# HpaR minibinder: mutant notes

The target is the homoprotocatechuate degradation operon regulator HpaR, from Alphaproteobacteria.

Target sequence: MTTPDPDRPDAGARTRPDLPETSRSLPIVMLRARETMMAPIRQMLQKVDVTEQQWRVLRVLDERGTLDPKDLAQAACLLNPSLTRIMQHLERKGLIRRKDHPSDRRKVLLDITPEGVALLRAAAPESQAIFARLEEQLGRDKVERLLDLLNELSGLELD

Starting design, the first reference: SPTDGMNPREEKEFAGALLRLALRAIEDAAEEGTEEADERAIRLRPVVLNAARPLPYFRQVVEELIAEARRLGRSESVMAVLEEFLRSA

A model of the two together, with the target as the first chain:
Amino acid sequence: MTTPDPDRPDAGARTRPDLPETSRSLPIVMLRARETMMAPIRQMLQKVDVTEQQWRVLRVLDERGTLDPKDLAQAACLLNPSLTRIMQHLERKGLIRRKDHPSDRRKVLLDITPEGVALLRAAAPESQAIFARLEEQLGRDKVERLLDLLNELSGLELD
Amino acid sequence: SPTDGMNPREEKEFAGALLRLALRAIEDAAEEGTEEADERAIRLRPVVLNAARPLPYFRQVVEELIAEARRLGRSESVMAVLEEFLRSA
């Protein structure tokens, strides 16, 4: 037996208990945190005339060496059509190059050029200064724990 | 430092790569023909110079690029920027 609550008709005072405040929504908080980090990074990238996605491609190739497009797209968190346009742009700028696959001429491999490496290294001091300011404000221990938690989150299977 | 862990040969190659990056931006801007492209090349130049000019082979690399550019008949814009780099040496 349920008892009606006569005060419930005043819905103007109700909250929405089935959804957290946006400040406690993990996807929204992650988006907000990302934008805080990216604002100064975008200013840095503008000086060297690459987009964030192009930067990720260069960083992945520098770290991992020669890759095929599928592995590159996955490692750089890009969709395949987006990678195709980025590859064309970076190749035109001389920052990456195509290499012939040793066993299949129809396949392409991608590598960063010396100019691409030089761009990354020339931008590195400003990138390091941005992250140093983050560590100064948050503390190195919190930054390391945040990285560990975000990497753990990225490894989950939520489907 | 952008050269941490490099030997002198690698520092020379790094300086060359930086300067070639700046020269390509100038050529790309000339081909595109817009003020926006010119401004992108202008913004890149100090980033390149700040990284390259302190390196011990900067002047030698610029001189080698000038000689190469003359052999290849590179544009007046490329030659003007290379001479600016030489004045910075």
């Amino acid at each position: 037996m349920t008892t009606p609550d006569p005060d419930r008709p005043d819905a103007g005072a109700r909250t929405r208990p089935d959804l957290p405040e946006t400040s406690r929504s993990l996807p929204i908080v992650m988006l907000r945190a990302r934008e805080t980090m990216m604002a100064p990074i975008r200013q840095m990238l503008q000086k060297v005339d690459v987009t964030e996605q192009q930067w990720r491609v260069l960083r992945v190739l520098d770290e991992r060496g020669t890759l095929d497009p599928k592995d590159l797209a996955q490692a750089a968190c890009l969709l395949n059509p987006s990678l195709t346009r980025i590859m064309q742009h970076l190749e035109r700028k001389g920052l990456i190059r195509r290499k012939d696959h040793p066993s299949d001429r129809r396949k392409v491999l991608l590598d960063i050029t010396p100019e691409g490496v030089a761009l990354l290294r020339a931008a590195a001091p400003e990138s390091q200064a941005i992250f140093a300011r983050l560590e100064e404000q948050l503390g190195r221990d919190k930054v390391e724990r945040l990285l560990d938690l975000l990497n753990e989150l990225s490894g989950l299977e939520l489907d | 430092s952008p050269t941490d862990g490099m030997n002198p040969r690698e520092e020379k190659e790094f300086a060359g790569a930086l300067l070639r990056l700046a020269l390509r931006a100038i050529e790309d801007a000339a081909e595109e023909g817009t003020e926006e492209a010119d401004e992108r090349a202008i913004r890149l130049r100090p980033v390149v110079l700040n990284a390259a000019r302190p390196l011990p082979y900067f002047r030698q690399v610029v001189e080698e690029l000038i000689a190469e550019a003359r052999r290849l008949g590179r544009s007046e814009s490329v030659m003007a920027v290379l001479e600016e780099f030489l004045r910075s040496a």

Every structure and every verdict on binding here comes out of computation; nothing has been measured at the bench.

1. The first mutant is R40Y. Arg40 sits on the binder's helix 2, where it packs against the target's Asp49 and forms a salt bridge with it. Relative to the reference, R40Y probably binds worse, so the reference stays as it is. The model finds no reliable placement for Tyr40, so its new contacts can't be read. The likely reason is charge: tyrosine is normally neutral and can't replace arginine's salt bridge to an aspartate.

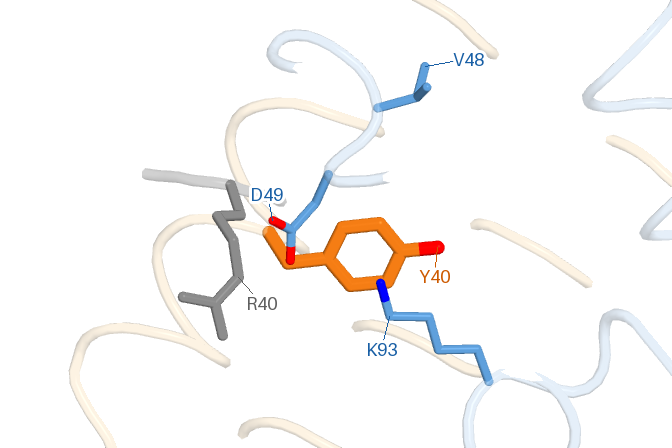
Close-up of R40Y, with the old side chain in gray, the new one in orange and the target's Val48, Asp49 and Lys93 in blue. Here and below, any dashes link polar atoms that lie close in one sampled model; the discussion ignores those that don't recur across predictions.

2. The next mutant is P56I/E84R. Pro56 is in a binder loop and Glu84 is on helix 4, and neither has a steady contact with the target. My guess is that P56I/E84R strengthens binding, by a plain margin in the prediction, and both changes carry forward into the reference. Ile56 and Arg84 don't touch the target either. What does appear is a contact from the binder's Val47 to the target's Ala122, a sensible match of two apolar side chains. How the two changes lead to it is not clear from the contacts, nor is which of them matters.

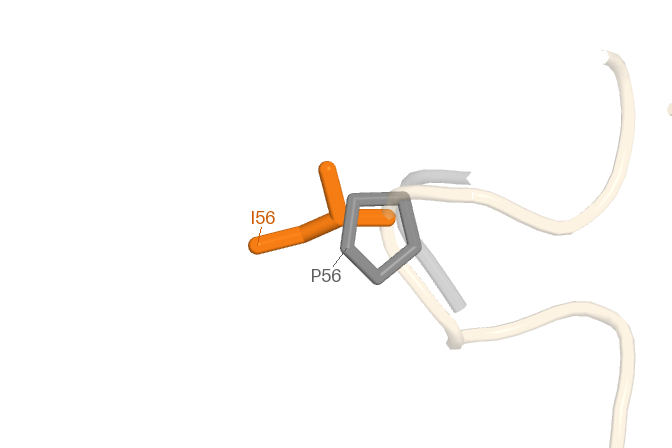
Close-up of P56I, where no target residue is close enough to be drawn.

3. This mutant is A41L/V62T, with Ala41 on helix 2 and Thr62 replacing a valine on helix 3. Neither original residue steadily touches the target. log: mut=A41L/V62T vs ref=the reference -> predicted better, and both changes are kept. Leu41 and Thr62 make no steady target contact themselves, but the binder's Arg43 now packs on the target's Lys47. Two positive side chains are not an obvious attraction, so that contact alone hardly explains the gain, and the pair can't be split into separate effects.

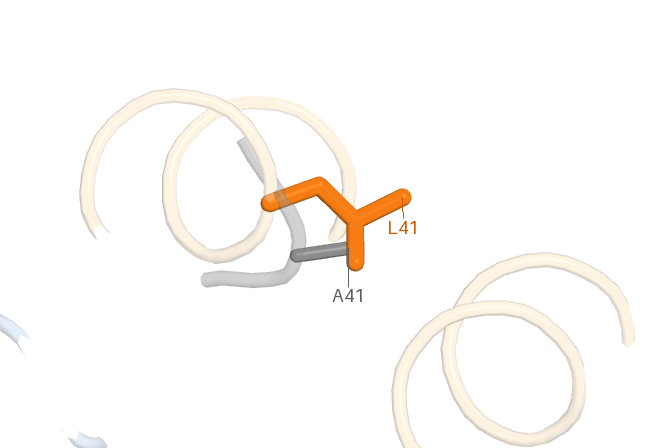
Close-up of A41L, where no target residue is close enough to be drawn.

4. The change here is R74M. Arg74 lies in a binder loop and has no steady contact with the target. What the R74M mutant does to binding, relative to the reference, is reduce it, and the predicted drop is large. The reference stands. No dependable pose comes out for the mutant, and since Arg74 wasn't touching the target beforehand, the contacts don't explain the loss. Methionine does remove a positive charge, but what that charge does for the binder isn't visible here.

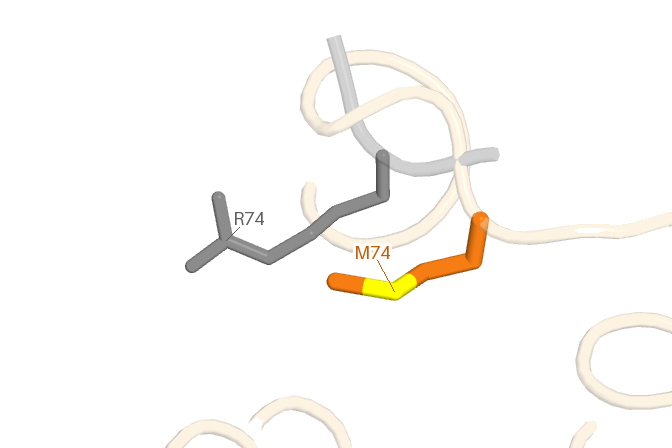
Close-up of R74M, the variant laid onto the earlier design's pose, where no target residue is close enough to be drawn.

5. The mutant is P2W/R40M. Pro2, in the loop at the binder's start, hydrogen-bonds through its backbone to the target's Arg121 and packs on Arg121 and Pro125. Arg40 packs on Asp49 and holds its salt bridge. Relative to the reference, P2W/R40M probably binds far worse, and it is set aside. The model can't place either new side chain with confidence. Methionine has no charge to offer Asp49, which fits the prediction for R40Y, but the share owed to the much bulkier Trp2 is unknown.

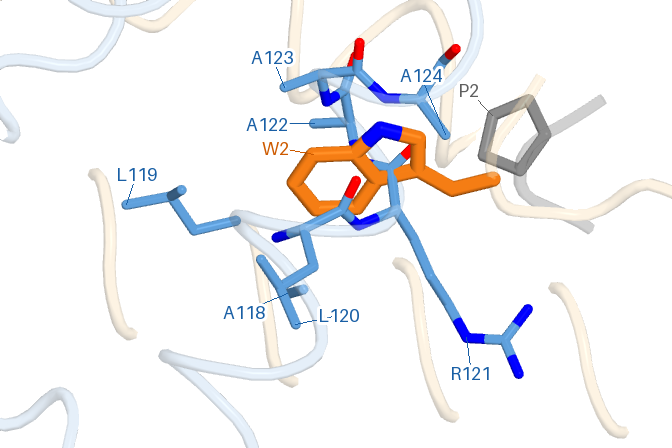
Close-up of P2W, the variant laid onto the earlier design's pose, with the target's Ala118, Leu119, Leu120, Arg121, Ala122, Ala123 and Ala124.

6. Next is F14D/L21W, both on helix 1. Phe14 packs on the target's Ala118 and Arg121; Leu21 packs on Glu115 and Leu119. My guess is that F14D/L21W weakens binding, and the prediction makes the loss a large one. The reference is unchanged. Neither Asp14 nor Trp21 gets a trustworthy position. Aspartate could in principle attract Arg121, but it gives up the apolar surface that phenylalanine offers Ala118, which may cost more. Trp21 may contribute as well.

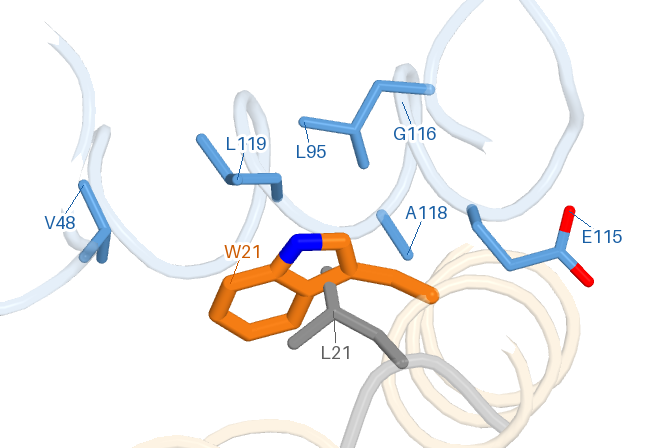
Close-up of L21W, the variant laid onto the earlier design's pose, with the target's Val48, Leu95, Glu115, Gly116, Ala118 and Leu119.

7. The mutant is R20K/R24F, also on helix 1. Arg20 packs on Glu115 and forms a salt bridge with it. Arg24 packs on Lys93 and Gly94, and its side chain hydrogen-bonds to the backbone of Lys93. log: mut=R20K/R24F vs ref=the reference -> predicted worse, so neither change is kept. Lys20 still packs on Glu115, but without the salt bridge in the model. Phe24 packs on Gly94 and Glu115, and Leu21 loses its contact with Glu115. Phenylalanine's side chain can't make the hydrogen bond that Arg24 made, a probable part of the cost.

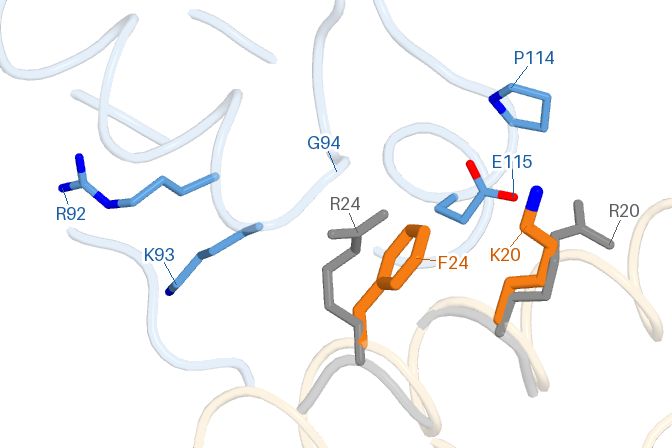
Close-up of R24F and R20K, with the target's Arg92, Lys93, Gly94, Pro114 and Glu115.

8. R43H is a single change on helix 2. Arg43 packs on the target's Gln46 and Lys47. What the R43H mutant does to binding, relative to the reference, is reduce it, by a plain margin in the prediction, and the reference keeps its arginine. His43 has only a marginal contact with Lys47 and none with Gln46, while Leu21, over on helix 1, no longer packs on Glu115. Histidine is shorter than arginine, so it probably covers less of this surface.

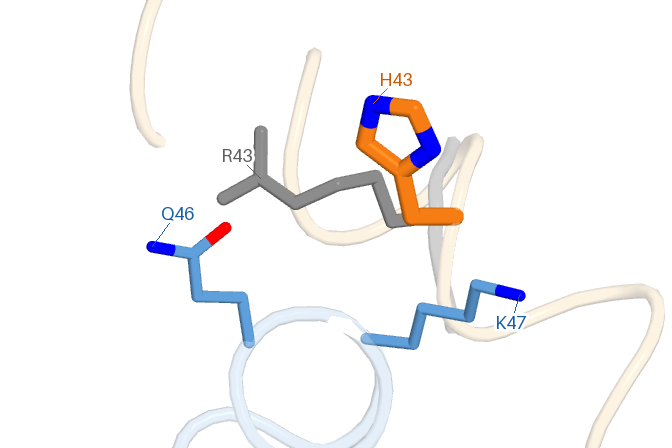
Close-up of R43H, with the target's Gln46 and Lys47.

9. The mutant is R20L/L44A. Arg20, on helix 1, has its packing and salt bridge with Glu115; Leu44, on helix 2, packs on Val48. Relative to the reference, R20L/L44A probably binds far worse, and it is dropped. No new contacts can be trusted for either residue. Leucine can't pair with a glutamate's charge, and alanine offers Val48 less apolar surface than leucine does. Both losses are plausible, and this mutant can't rank them.

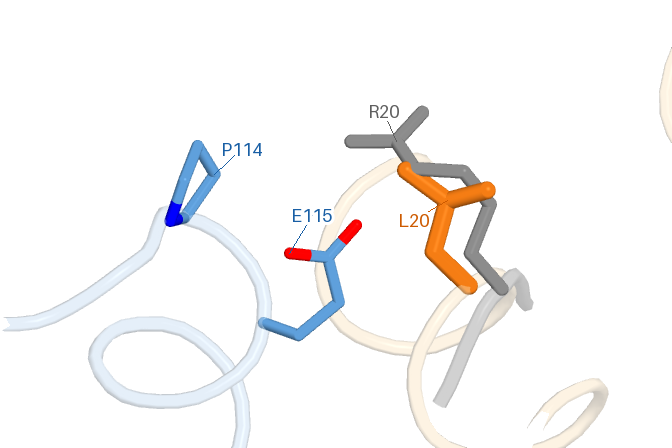
Close-up of R20L, the variant laid onto the earlier design's pose, with the target's Pro114 and Glu115.

10. Here the changes are M6Y/F14H. Met6, in the loop before helix 1, packs on Arg121. Phe14 packs on Ala118 and Arg121. My guess is that M6Y/F14H weakens binding, with a large predicted loss, and the reference stays put. The modelled positions of Tyr6 and His14 are too uncertain to interpret. Histidine is more polar than phenylalanine and so probably a poorer partner for Ala118, though Tyr6 may carry some of the blame.

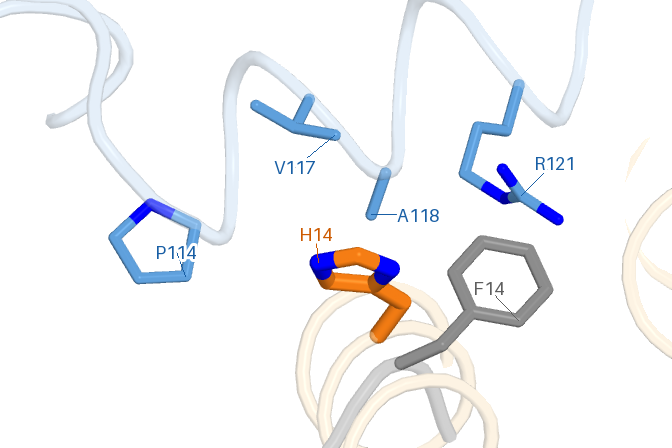
Close-up of F14H, with the target's Pro114, Val117, Ala118 and Arg121.

11. The mutant is R24S/R43Q. Arg24 has its side-chain hydrogen bond to the backbone of Lys93 and its packing on Lys93 and Gly94; Arg43 packs on Gln46 and Lys47. log: mut=R24S/R43Q vs ref=the reference -> predicted far worse, and both arginines stay. The model gives no firm contacts for Ser24 or Gln43. Serine can hydrogen-bond, but it is much shorter than arginine and may not reach Lys93. The effect of Gln43 can't be separated from it.

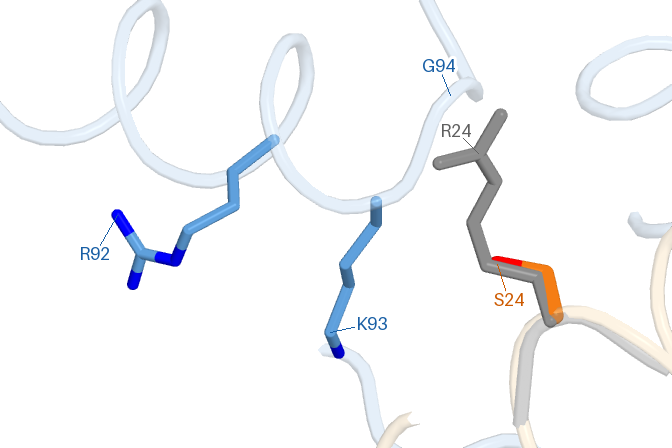
Close-up of R24S, the variant laid onto the earlier design's pose, with the target's Arg92, Lys93 and Gly94.

12. This one is A17Y/R43N. Ala17, on helix 1, packs on the target's Pro114, and Arg43 packs on Gln46 and Lys47. What the A17Y/R43N mutant does to binding, relative to the reference, is reduce it, heavily by the prediction. It isn't carried forward. Neither replacement settles into a believable pose. Tyrosine is far larger than alanine and may not fit against Pro114, while asparagine is shorter than arginine; either could account for the drop.

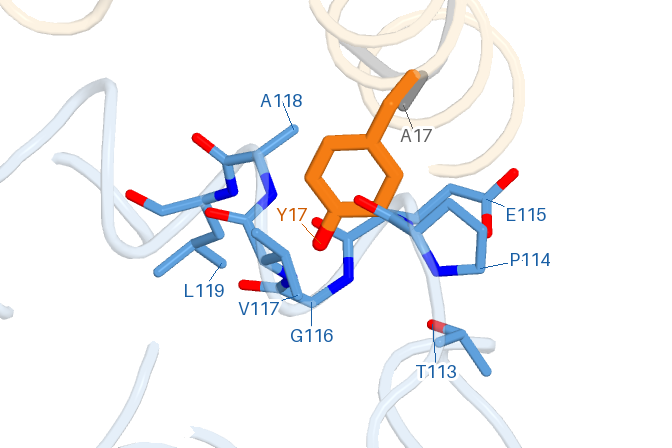
Close-up of A17Y, the variant laid onto the earlier design's pose, with the target's Thr113, Pro114, Glu115, Gly116, Val117, Ala118 and Leu119.

13. The mutant is F14V/R43Q. Phe14 packs on Ala118 and Arg121, and Arg43 on Gln46 and Lys47. Relative to the reference, F14V/R43Q probably binds far worse, so the reference remains. Contacts for Val14 and Gln43 are not resolved with any confidence. Valine is apolar, as phenylalanine is, but smaller and without the ring, so size may matter at position 14 as well as polarity. Gln43 leaves that inference open.

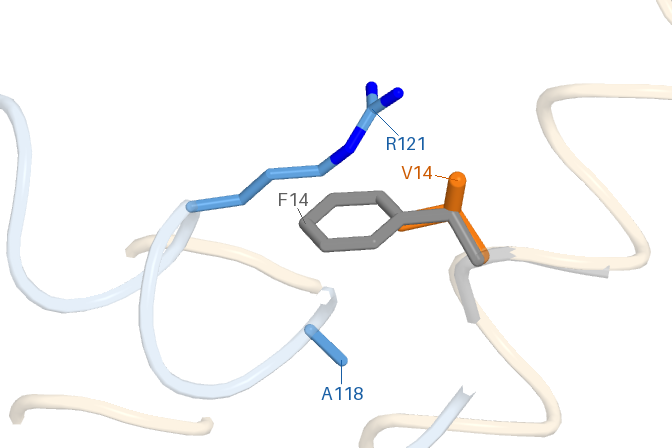
Close-up of F14V, with the target's Ala118 and Arg121.

14. R24Q changes helix 1 at one position only. Arg24 hydrogen-bonds through its side chain to the backbone of Lys93 and packs on Lys93 and Gly94. My guess is that R24Q weakens binding, and by a lot in the prediction; Arg24 is retained. Gln24 has no reliable modelled placement. Glutamine can still hydrogen-bond, so the likely problem is that it is shorter than arginine and uncharged. With no partner change, the predicted loss belongs to this position.

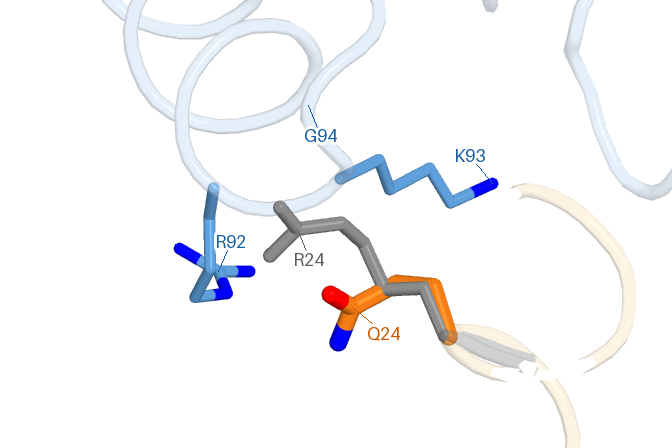
Close-up of R24Q, the variant laid onto the earlier design's pose, with the target's Arg92, Lys93 and Gly94.

15. The mutant is R9E/L18A, on helix 1. Arg9 has no steady contact with the target; Leu18 packs on Ala118. log: mut=R9E/L18A vs ref=the reference -> predicted far worse, and the reference is untouched. The model is not sure where Glu9 or Ala18 ends up. Alanine presents less apolar surface to Ala118 than leucine, a reasonable suspect, but the charge reversal at position 9 may also count.

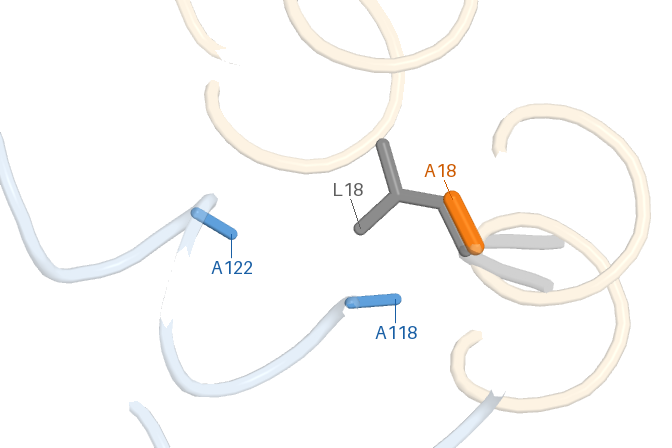
Close-up of L18A, with the target's Ala118 and Ala122.

16. The change is R45I, on helix 2. Arg45 makes no steady contact with the target. What the R45I mutant does to binding, relative to the reference, is improve it, and the predicted gain is large. R45I joins the reference. Ile45 doesn't touch the target either, and Arg40 even loses its packing on Asp49 while keeping the salt bridge. The contacts therefore don't explain the gain. Isoleucine swaps a charged side chain for an apolar one, but how that helps remains open.

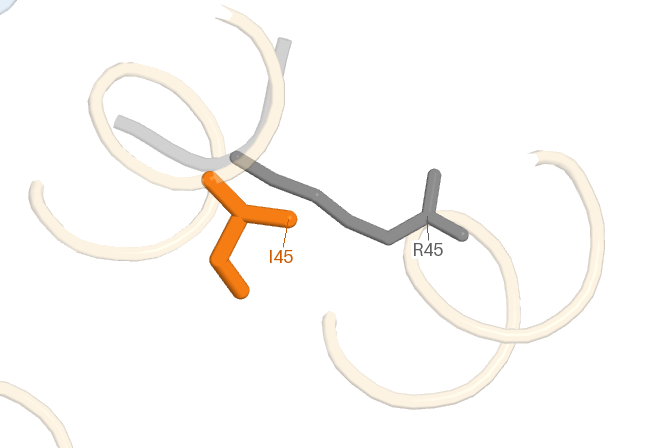
Close-up of R45I, where no target residue is close enough to be drawn.

The best design overall is the starting sequence with P56I/E84R, A41L/V62T and R45I, and it is predicted to bind far better than the start.

Final design: SPTDGMNPREEKEFAGALLRLALRAIEDAAEEGTEEADERLIRLIPVVLNAARPLIYFRQVTEELIAEARRLGRSESVMAVLERFLRSA

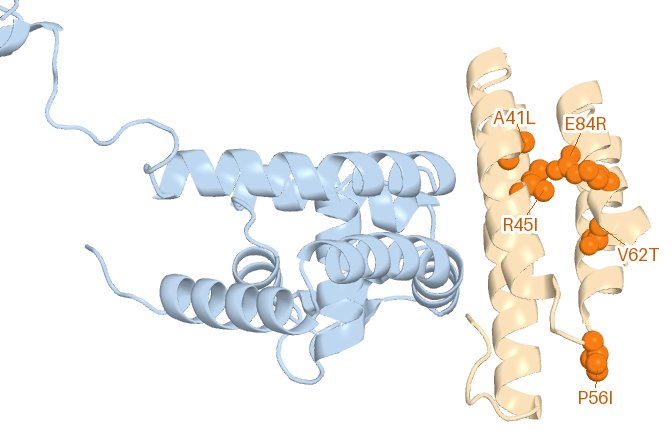
The whole final complex, with the target in pale blue, the binder in pale orange, and the side chains that differ from the start as orange spheres.

## What this target wants from a binder

The predictions favor long, positively charged side chains at several points. Arg24 has the clearest case: glutamine alone is predicted far worse, and phenylalanine and serine also lose, though each with a partner change. Arg40 suits the acidic Asp49, and losing its charge is costly even when tyrosine is the only change. Arg43 is best left alone too, since histidine by itself loses. Arg20 pairs with Glu115, but its replacements were only tried in combination.

Between these, the face of helix 1 favors apolar side chains of the right size: Phe14 against Ala118 and Arg121, Leu18 against Ala118, Leu21 against Glu115 and Leu119, and small Ala17 against Pro114. On helix 2, Leu44 meets Val48, and Val47 reaches Ala122. In the first loop, Pro2 and Met6 cover Arg121. Evidence at these positions is softer, because every change tried there came with another or, for Val47, none was tried.

What to avoid, on these predictions, is trimming or neutralizing the contacting arginines, and probably also putting polar groups at position 14 or bulk at position 17. Residues away from the target deserve attention as well: R74M is predicted to do great harm and R45I great good, with neither touching HpaR.